Biochemist: Which surface does this minibinder cover? The target is a SnoaL-like domain-containing protein.

Target sequence: MTTDSPAQTVQRLFPLLAEGNSAEAAALFADSVSFSIPHPPGIPWVPEVHSAEDMRTFFELLQTHVQAKEFDLRQVIAEGDDVVLIGRMVSQVKKTGRDIDTAFALHATVQDGLITRYHLYEDSYAVAQAYFGD

Starting binder: GMTREEQARELSRERRALEEARPELTAAIREAKEAFGVRSPEVKRLFWENVFVQVRLHIVRKRLAELAQ

Structural biologist: It covers the target's first helix, around Gln11 and Phe14, and the neighbouring strand from Gln67 to Val76, mostly using its own second helix and the preceding loop. All structures and binding effects here are computed, not measured.

Biochemist: Each trial alters the binder's baseline, the best design so far. What about serine in place of Arg39, isoleucine in place of Arg45 and glycine in place of Ile59?

Structural biologist: That comes out far behind in the prediction. In the loop, Arg39 hydrogen-bonds to the target's Gln92 and Lys94 backbone, which serine seems too short to reach. The second-helix changes also give up contacts, with target Ala18, Ala7, Gln8 and Gln11.

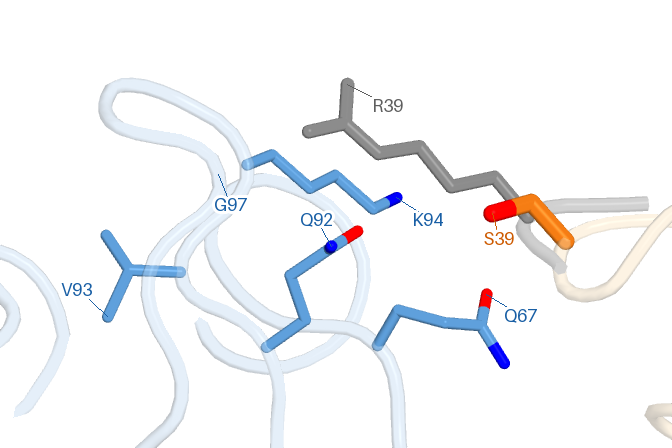
Serine in place of Arg39 near target Gln67, Gln92 and Lys94, with old side chains gray, new ones orange and target residues blue. Throughout, dashed lines are the polar contacts of just the one model drawn; some don't hold up in repeat predictions, and the text doesn't count them.

Biochemist: Glycine in place of Arg39, methionine in place of Phe47 and isoleucine in place of His58?

Structural biologist: Far behind in the prediction, with no reliable binding arrangement. In the baseline's second helix, Phe47 lies along target residues Ala68 to Phe71, and His58 against Leu73, Gln75 and Val76. Losing those flat rings may matter, as may losing the arginine.

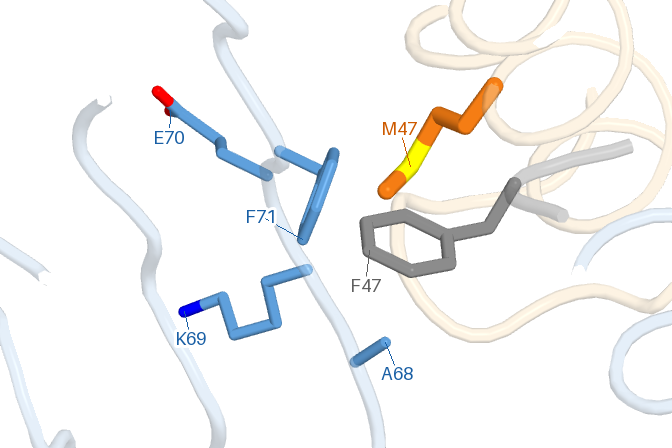
Methionine in place of Phe47, beside target Ala68 to Phe71.

Biochemist: Within the second helix, histidine in place of Lys44, proline in place of Glu49 and phenylalanine in place of His58?

Structural biologist: The prediction puts this far behind, without a dependable placement. The changes remove Lys44, which hydrogen-bonds to target Gln63, and His58's polar ring. Glu49 only grazes the target, but proline there could disrupt the helix.

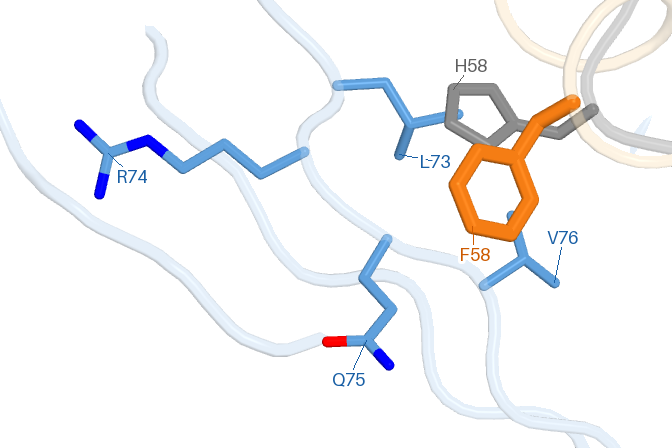
Phenylalanine in place of His58, beside target Leu73 to Val76.

Biochemist: Valine in place of Arg39, serine in place of Asn50 and tyrosine in place of Gln54?

Structural biologist: It comes out far behind, and its predicted position is uncertain. Asn50 is peripheral, but nearby Gln54 hydrogen-bonds to the backbone of target Phe71 and Leu73. An amide can both donate and accept bonds along a strand edge, a geometry tyrosine probably cannot copy.

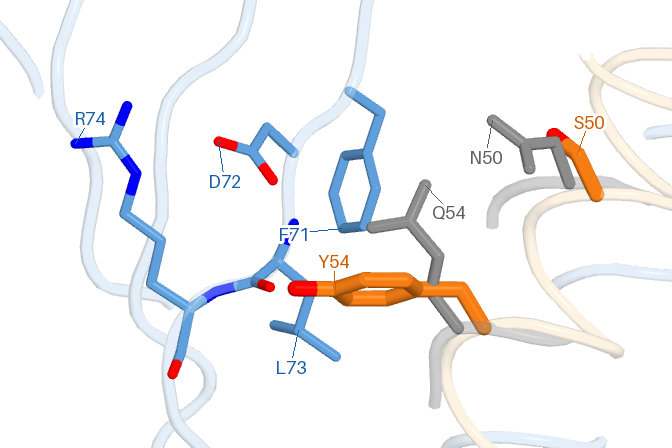
Tyrosine in place of Gln54 and serine in place of Asn50, overlaid on the baseline pose near target Phe71 to Arg74.

Biochemist: Glutamate in place of Lys44, proline in place of Arg56 and phenylalanine in place of Lys62?

Structural biologist: This falls far behind in the prediction, with no trustworthy complex. Arg56 rests against target Gln11, while Lys62 hardly reaches Ala78. Proline could distort the binding helix, though the charge reversal at 44 is another suspect.

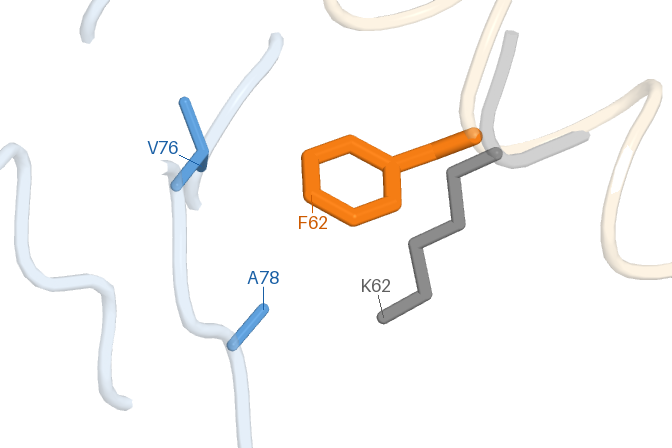
Phenylalanine in place of Lys62, overlaid on the baseline pose near target Val76 and Ala78.

Biochemist: Tyrosine in place of Phe47, arginine in place of Trp48 and proline in place of Arg56?

Structural biologist: Again far behind in the prediction, and not reliably placed. Trp48 covers the target's Phe14, Leu17 and Ala18, a nonpolar patch that should suit a charge poorly. The mid-helix proline could equally be responsible.

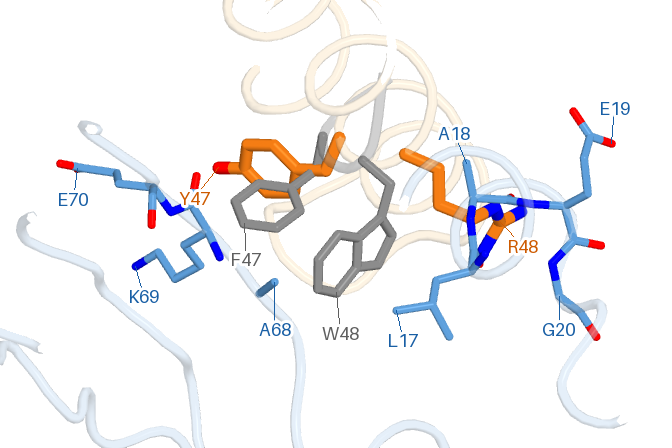
Arginine in place of Trp48 and tyrosine in place of Phe47, overlaid on the baseline pose near target Leu17, Ala18 and Lys69.

Biochemist: Leucine in place of Val38, asparagine in place of Lys44 and glycine in place of Trp48?

Structural biologist: This comes out ahead in the prediction and becomes the baseline. In the loop, Val38 meets only target Lys69; the longer leucine also reaches Gln67 and Gln92, and its backbone hydrogen-bonds to Gln67. Position 44 switches its hydrogen bond from target Gln63 to Gln67. Glycine gives up most of tryptophan's contact, so the gains around Gln67 may outweigh that loss.

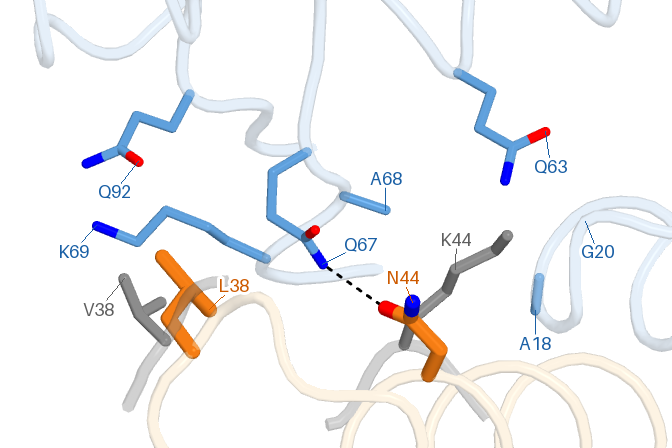
Leucine in place of Val38 and asparagine in place of Lys44, near target Gln63, Gln67, Lys69 and Gln92.

Biochemist: Valine in place of Leu38, glycine in place of Arg39 and tryptophan in place of Gly48?

Structural biologist: The prediction puts it behind. Tryptophan regains its nonpolar patch, but the loop nearly lets go of the target, and Asn44 loses its bond to Gln67. Filling the patch apparently cannot make up for that.

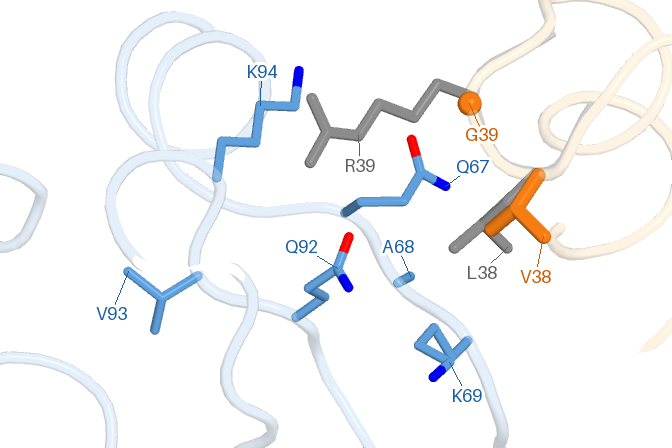
Valine in place of Leu38 and glycine in place of Arg39, near target Gln67, Lys69, Gln92 and Lys94.

Biochemist: Arginine in place of Lys33, alanine in place of Val43 and tyrosine in place of Phe52?

Structural biologist: Ahead in the prediction, and all three carry forward into the baseline. From the binder's first helix, Lys33 only brushes target Lys69, whereas arginine, with its branched tip of donors, hydrogen-bonds to the backbone of Ala68 and Lys69. That plausibly explains the gain, even though Leu38 and Arg39 lose their backbone-mediated bonds. Tyr52 keeps phenylalanine's contacts with target Gln11 and Pro15, and position 43 stays off the interface.

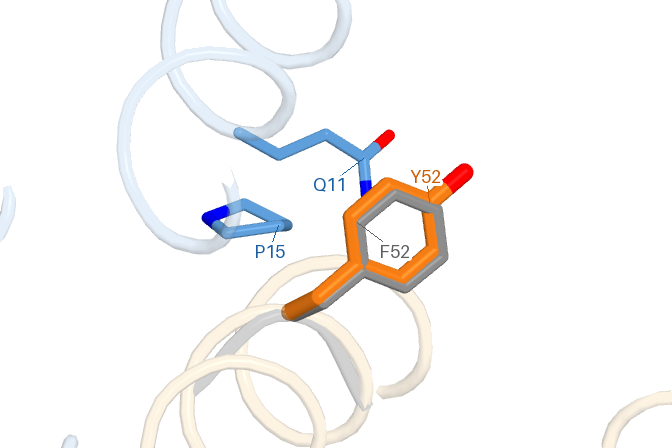
Tyrosine in place of Phe52, beside target Gln11 and Pro15.

Biochemist: Tyrosine in place of Arg33, isoleucine in place of Leu38 and asparagine in place of Phe47?

Structural biologist: That lands far behind in the prediction, with no credible docking. All three original residues touch target Lys69, so changing them together may dismantle the grip on that stretch of strand.

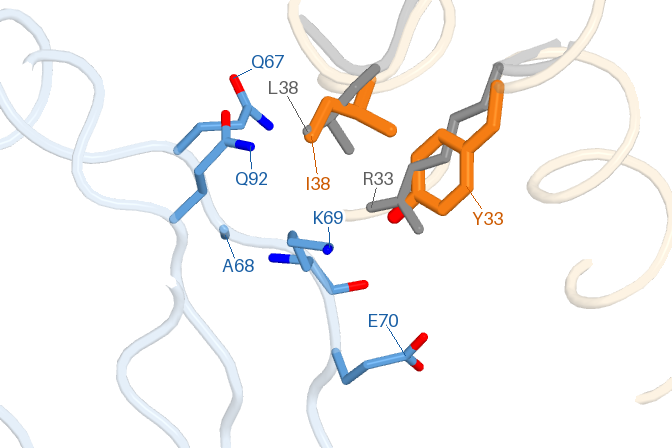
Isoleucine in place of Leu38 and tyrosine in place of Arg33, overlaid on the baseline pose near target Gln67 to Glu70.

Biochemist: Leucine in place of Phe47, methionine in place of Val51 and glycine in place of Val55?

Structural biologist: It comes out about level in the prediction, so the baseline stays. Leucine keeps only target Ala68, and glycine loses most of valine's hold on Gln11, Phe14 and Leu73. Mid-helix, methionine retains target Phe14 and Phe71 and extends to Ala18, which may compensate.

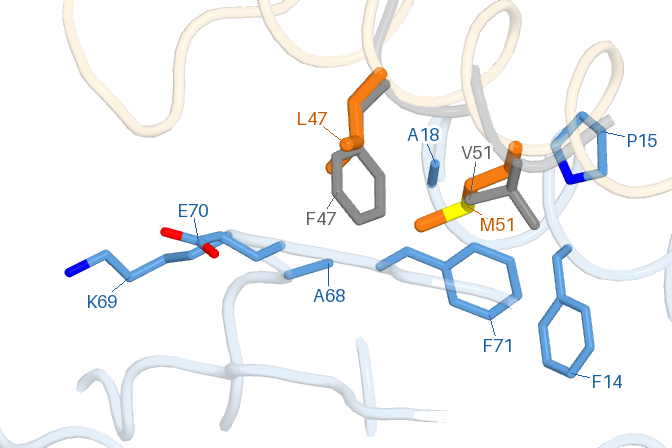
Methionine in place of Val51 and leucine in place of Phe47, near target Phe14, Ala18, Ala68 and Phe71.

Biochemist: Histidine in place of Arg33, phenylalanine in place of Leu38 and glutamine in place of Arg39?

Structural biologist: Far behind in the prediction. Histidine loses the bonds to the target backbone, and glutamine the bond to Gln92, perhaps because both are shorter than arginine. Phe38 gains a backbone bond to target Gln67 but no longer nestles against Gln67 or Gln92.

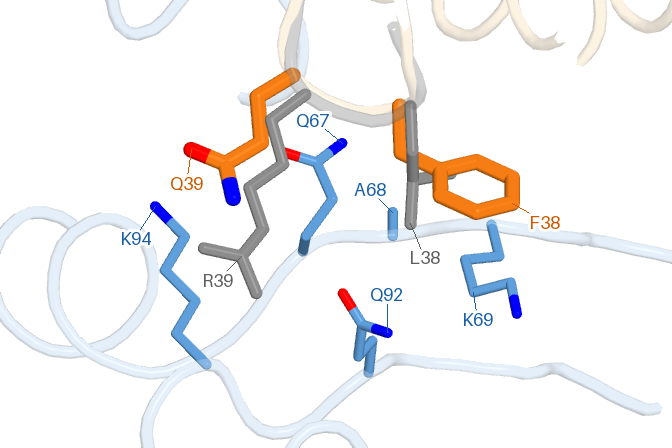
Phenylalanine in place of Leu38 and glutamine in place of Arg39, near target Gln67, Lys69, Gln92 and Lys94.

Biochemist: Tyrosine in place of Leu38, tyrosine in place of Phe47 and asparagine in place of Arg56?

Structural biologist: This one comes out behind in the prediction. Tyr47 keeps its ring contacts and adds a hydrogen bond to the target's Glu70 backbone. However, Tyr38 retains only Lys69, Asn56 scarcely reaches Gln11, and Arg33 loses its bond to Ala68. As with phenylalanine, a ring at 38 seems to fit less well than leucine.

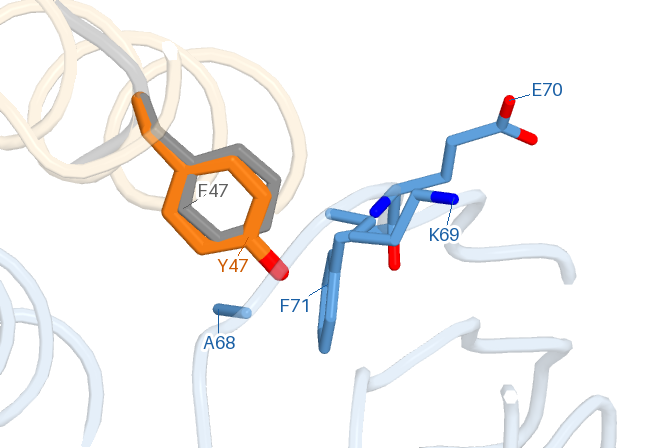
Tyrosine in place of Phe47, beside target Ala68 to Phe71.

Biochemist: Toward the second helix's end, tyrosine in place of Arg56, valine in place of Ile59 and histidine in place of Lys62?

Structural biologist: The prediction is roughly even, and nothing carries forward. Tyrosine still leans on target Gln11, the smaller valine keeps Gln8 but loses Ala7, and position 62 makes no lasting contact either way. This end appears fairly tolerant.

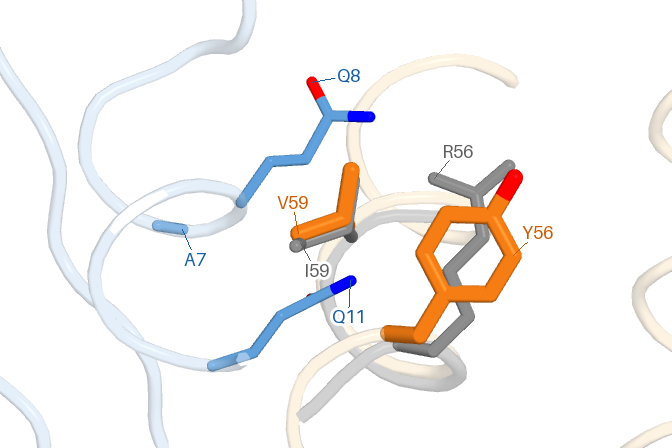
Valine in place of Ile59 and tyrosine in place of Arg56, near target Ala7, Gln8 and Gln11.

Biochemist: Leucine in place of Asn50, arginine in place of Val55 and leucine in place of Ile59?

Structural biologist: It drops far behind in the prediction, lacking a convincing placement. Val55 sits against target Gln11, Phe14 and Leu73. Glycine was tolerated there alongside other changes, so arginine's bulk and charge are a likelier problem than valine's absence, though the leucines may contribute.

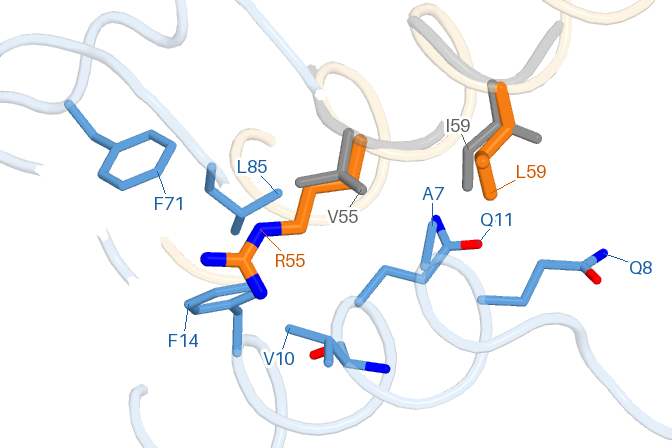
Arginine in place of Val55 and leucine in place of Ile59, overlaid on the baseline pose near target Ala7, Gln11 and Phe14.

Biochemist: Isoleucine in place of Phe47, phenylalanine in place of Tyr52 and proline in place of Lys62?

Structural biologist: The prediction leaves it far behind. Isoleucine keeps only target Ala68, while Phe52 preserves tyrosine's contacts. Leucine at 47 shed the same contacts in a level trial, so those alone don't explain the drop. Pro62 stays off the target but could unsettle the helix.

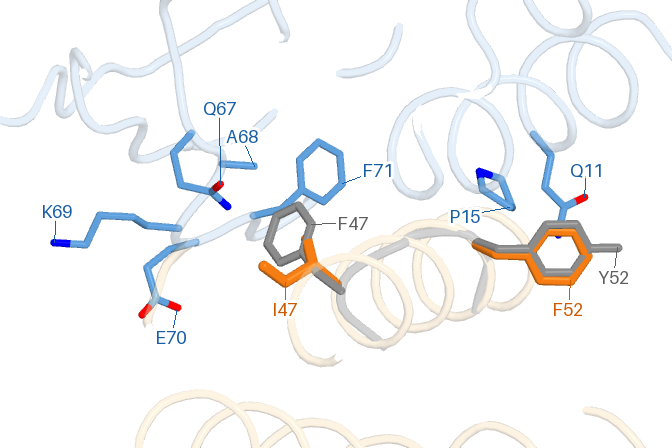
Isoleucine in place of Phe47 and phenylalanine in place of Tyr52, near target Gln11, Pro15 and Ala68 to Phe71.

Biochemist: Aspartate in place of Asn44, glutamine in place of Arg45 and tyrosine in place of Phe47?

Structural biologist: Far behind in the prediction, with its position unresolved. Asn44 hydrogen-bonds to target Gln67, and Arg45 skims Glu19. Tyr47 fitted the strand earlier, so I suspect the shift toward negative charge or the loss of asparagine's donor group.

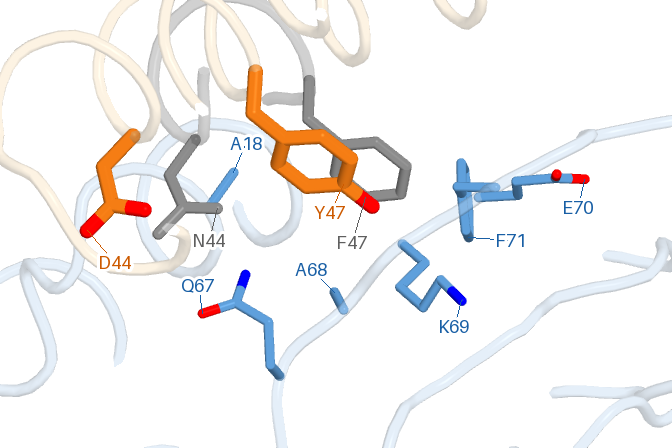
Tyrosine in place of Phe47 and aspartate in place of Asn44, overlaid on the baseline pose near target Ala18 and Gln67 to Phe71.

Biochemist: Which design is best overall?

Structural biologist: The one carrying Arg33, Leu38, Ala43, Asn44, Gly48 and Tyr52. It comes out far ahead of the start in the prediction, with a confidently modelled interface.

Final binder: GMTREEQARELSRERRALEEARPELTAAIREAREAFGLRSPEANRLFGENVYVQVRLHIVRKRLAELAQ

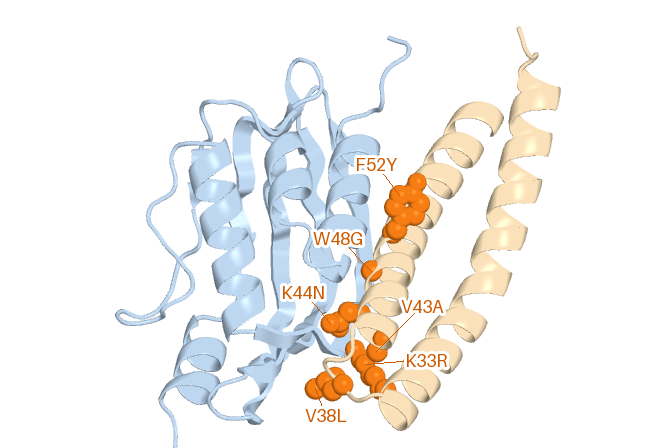
The final complex, with the target pale blue, the binder pale orange and side chains differing from the start as orange spheres.

Biochemist: So what does this target want from a binder?

Structural biologist: The predictions favor a close grip on its strand. That means arginine at binder position 33 for the backbone of Ala68 and Lys69, leucine at 38, arginine at 39 for Gln92, and asparagine at 44 for Gln67. Further along, Phe47 and His58 lay rings against the strand, and Gln54 hydrogen-bonds to its edge.

Facing the target's helix, they favor nonpolar side chains at 51 and 55 and an aromatic at 52, while 48 can do without bulk and 56 and 59 allow some variety. Avoid second-helix prolines, short residues at 39, rings at 38, acids at 44 and arginine at 48 or 55. Every trial combines changes, so each of these preferences is an inference.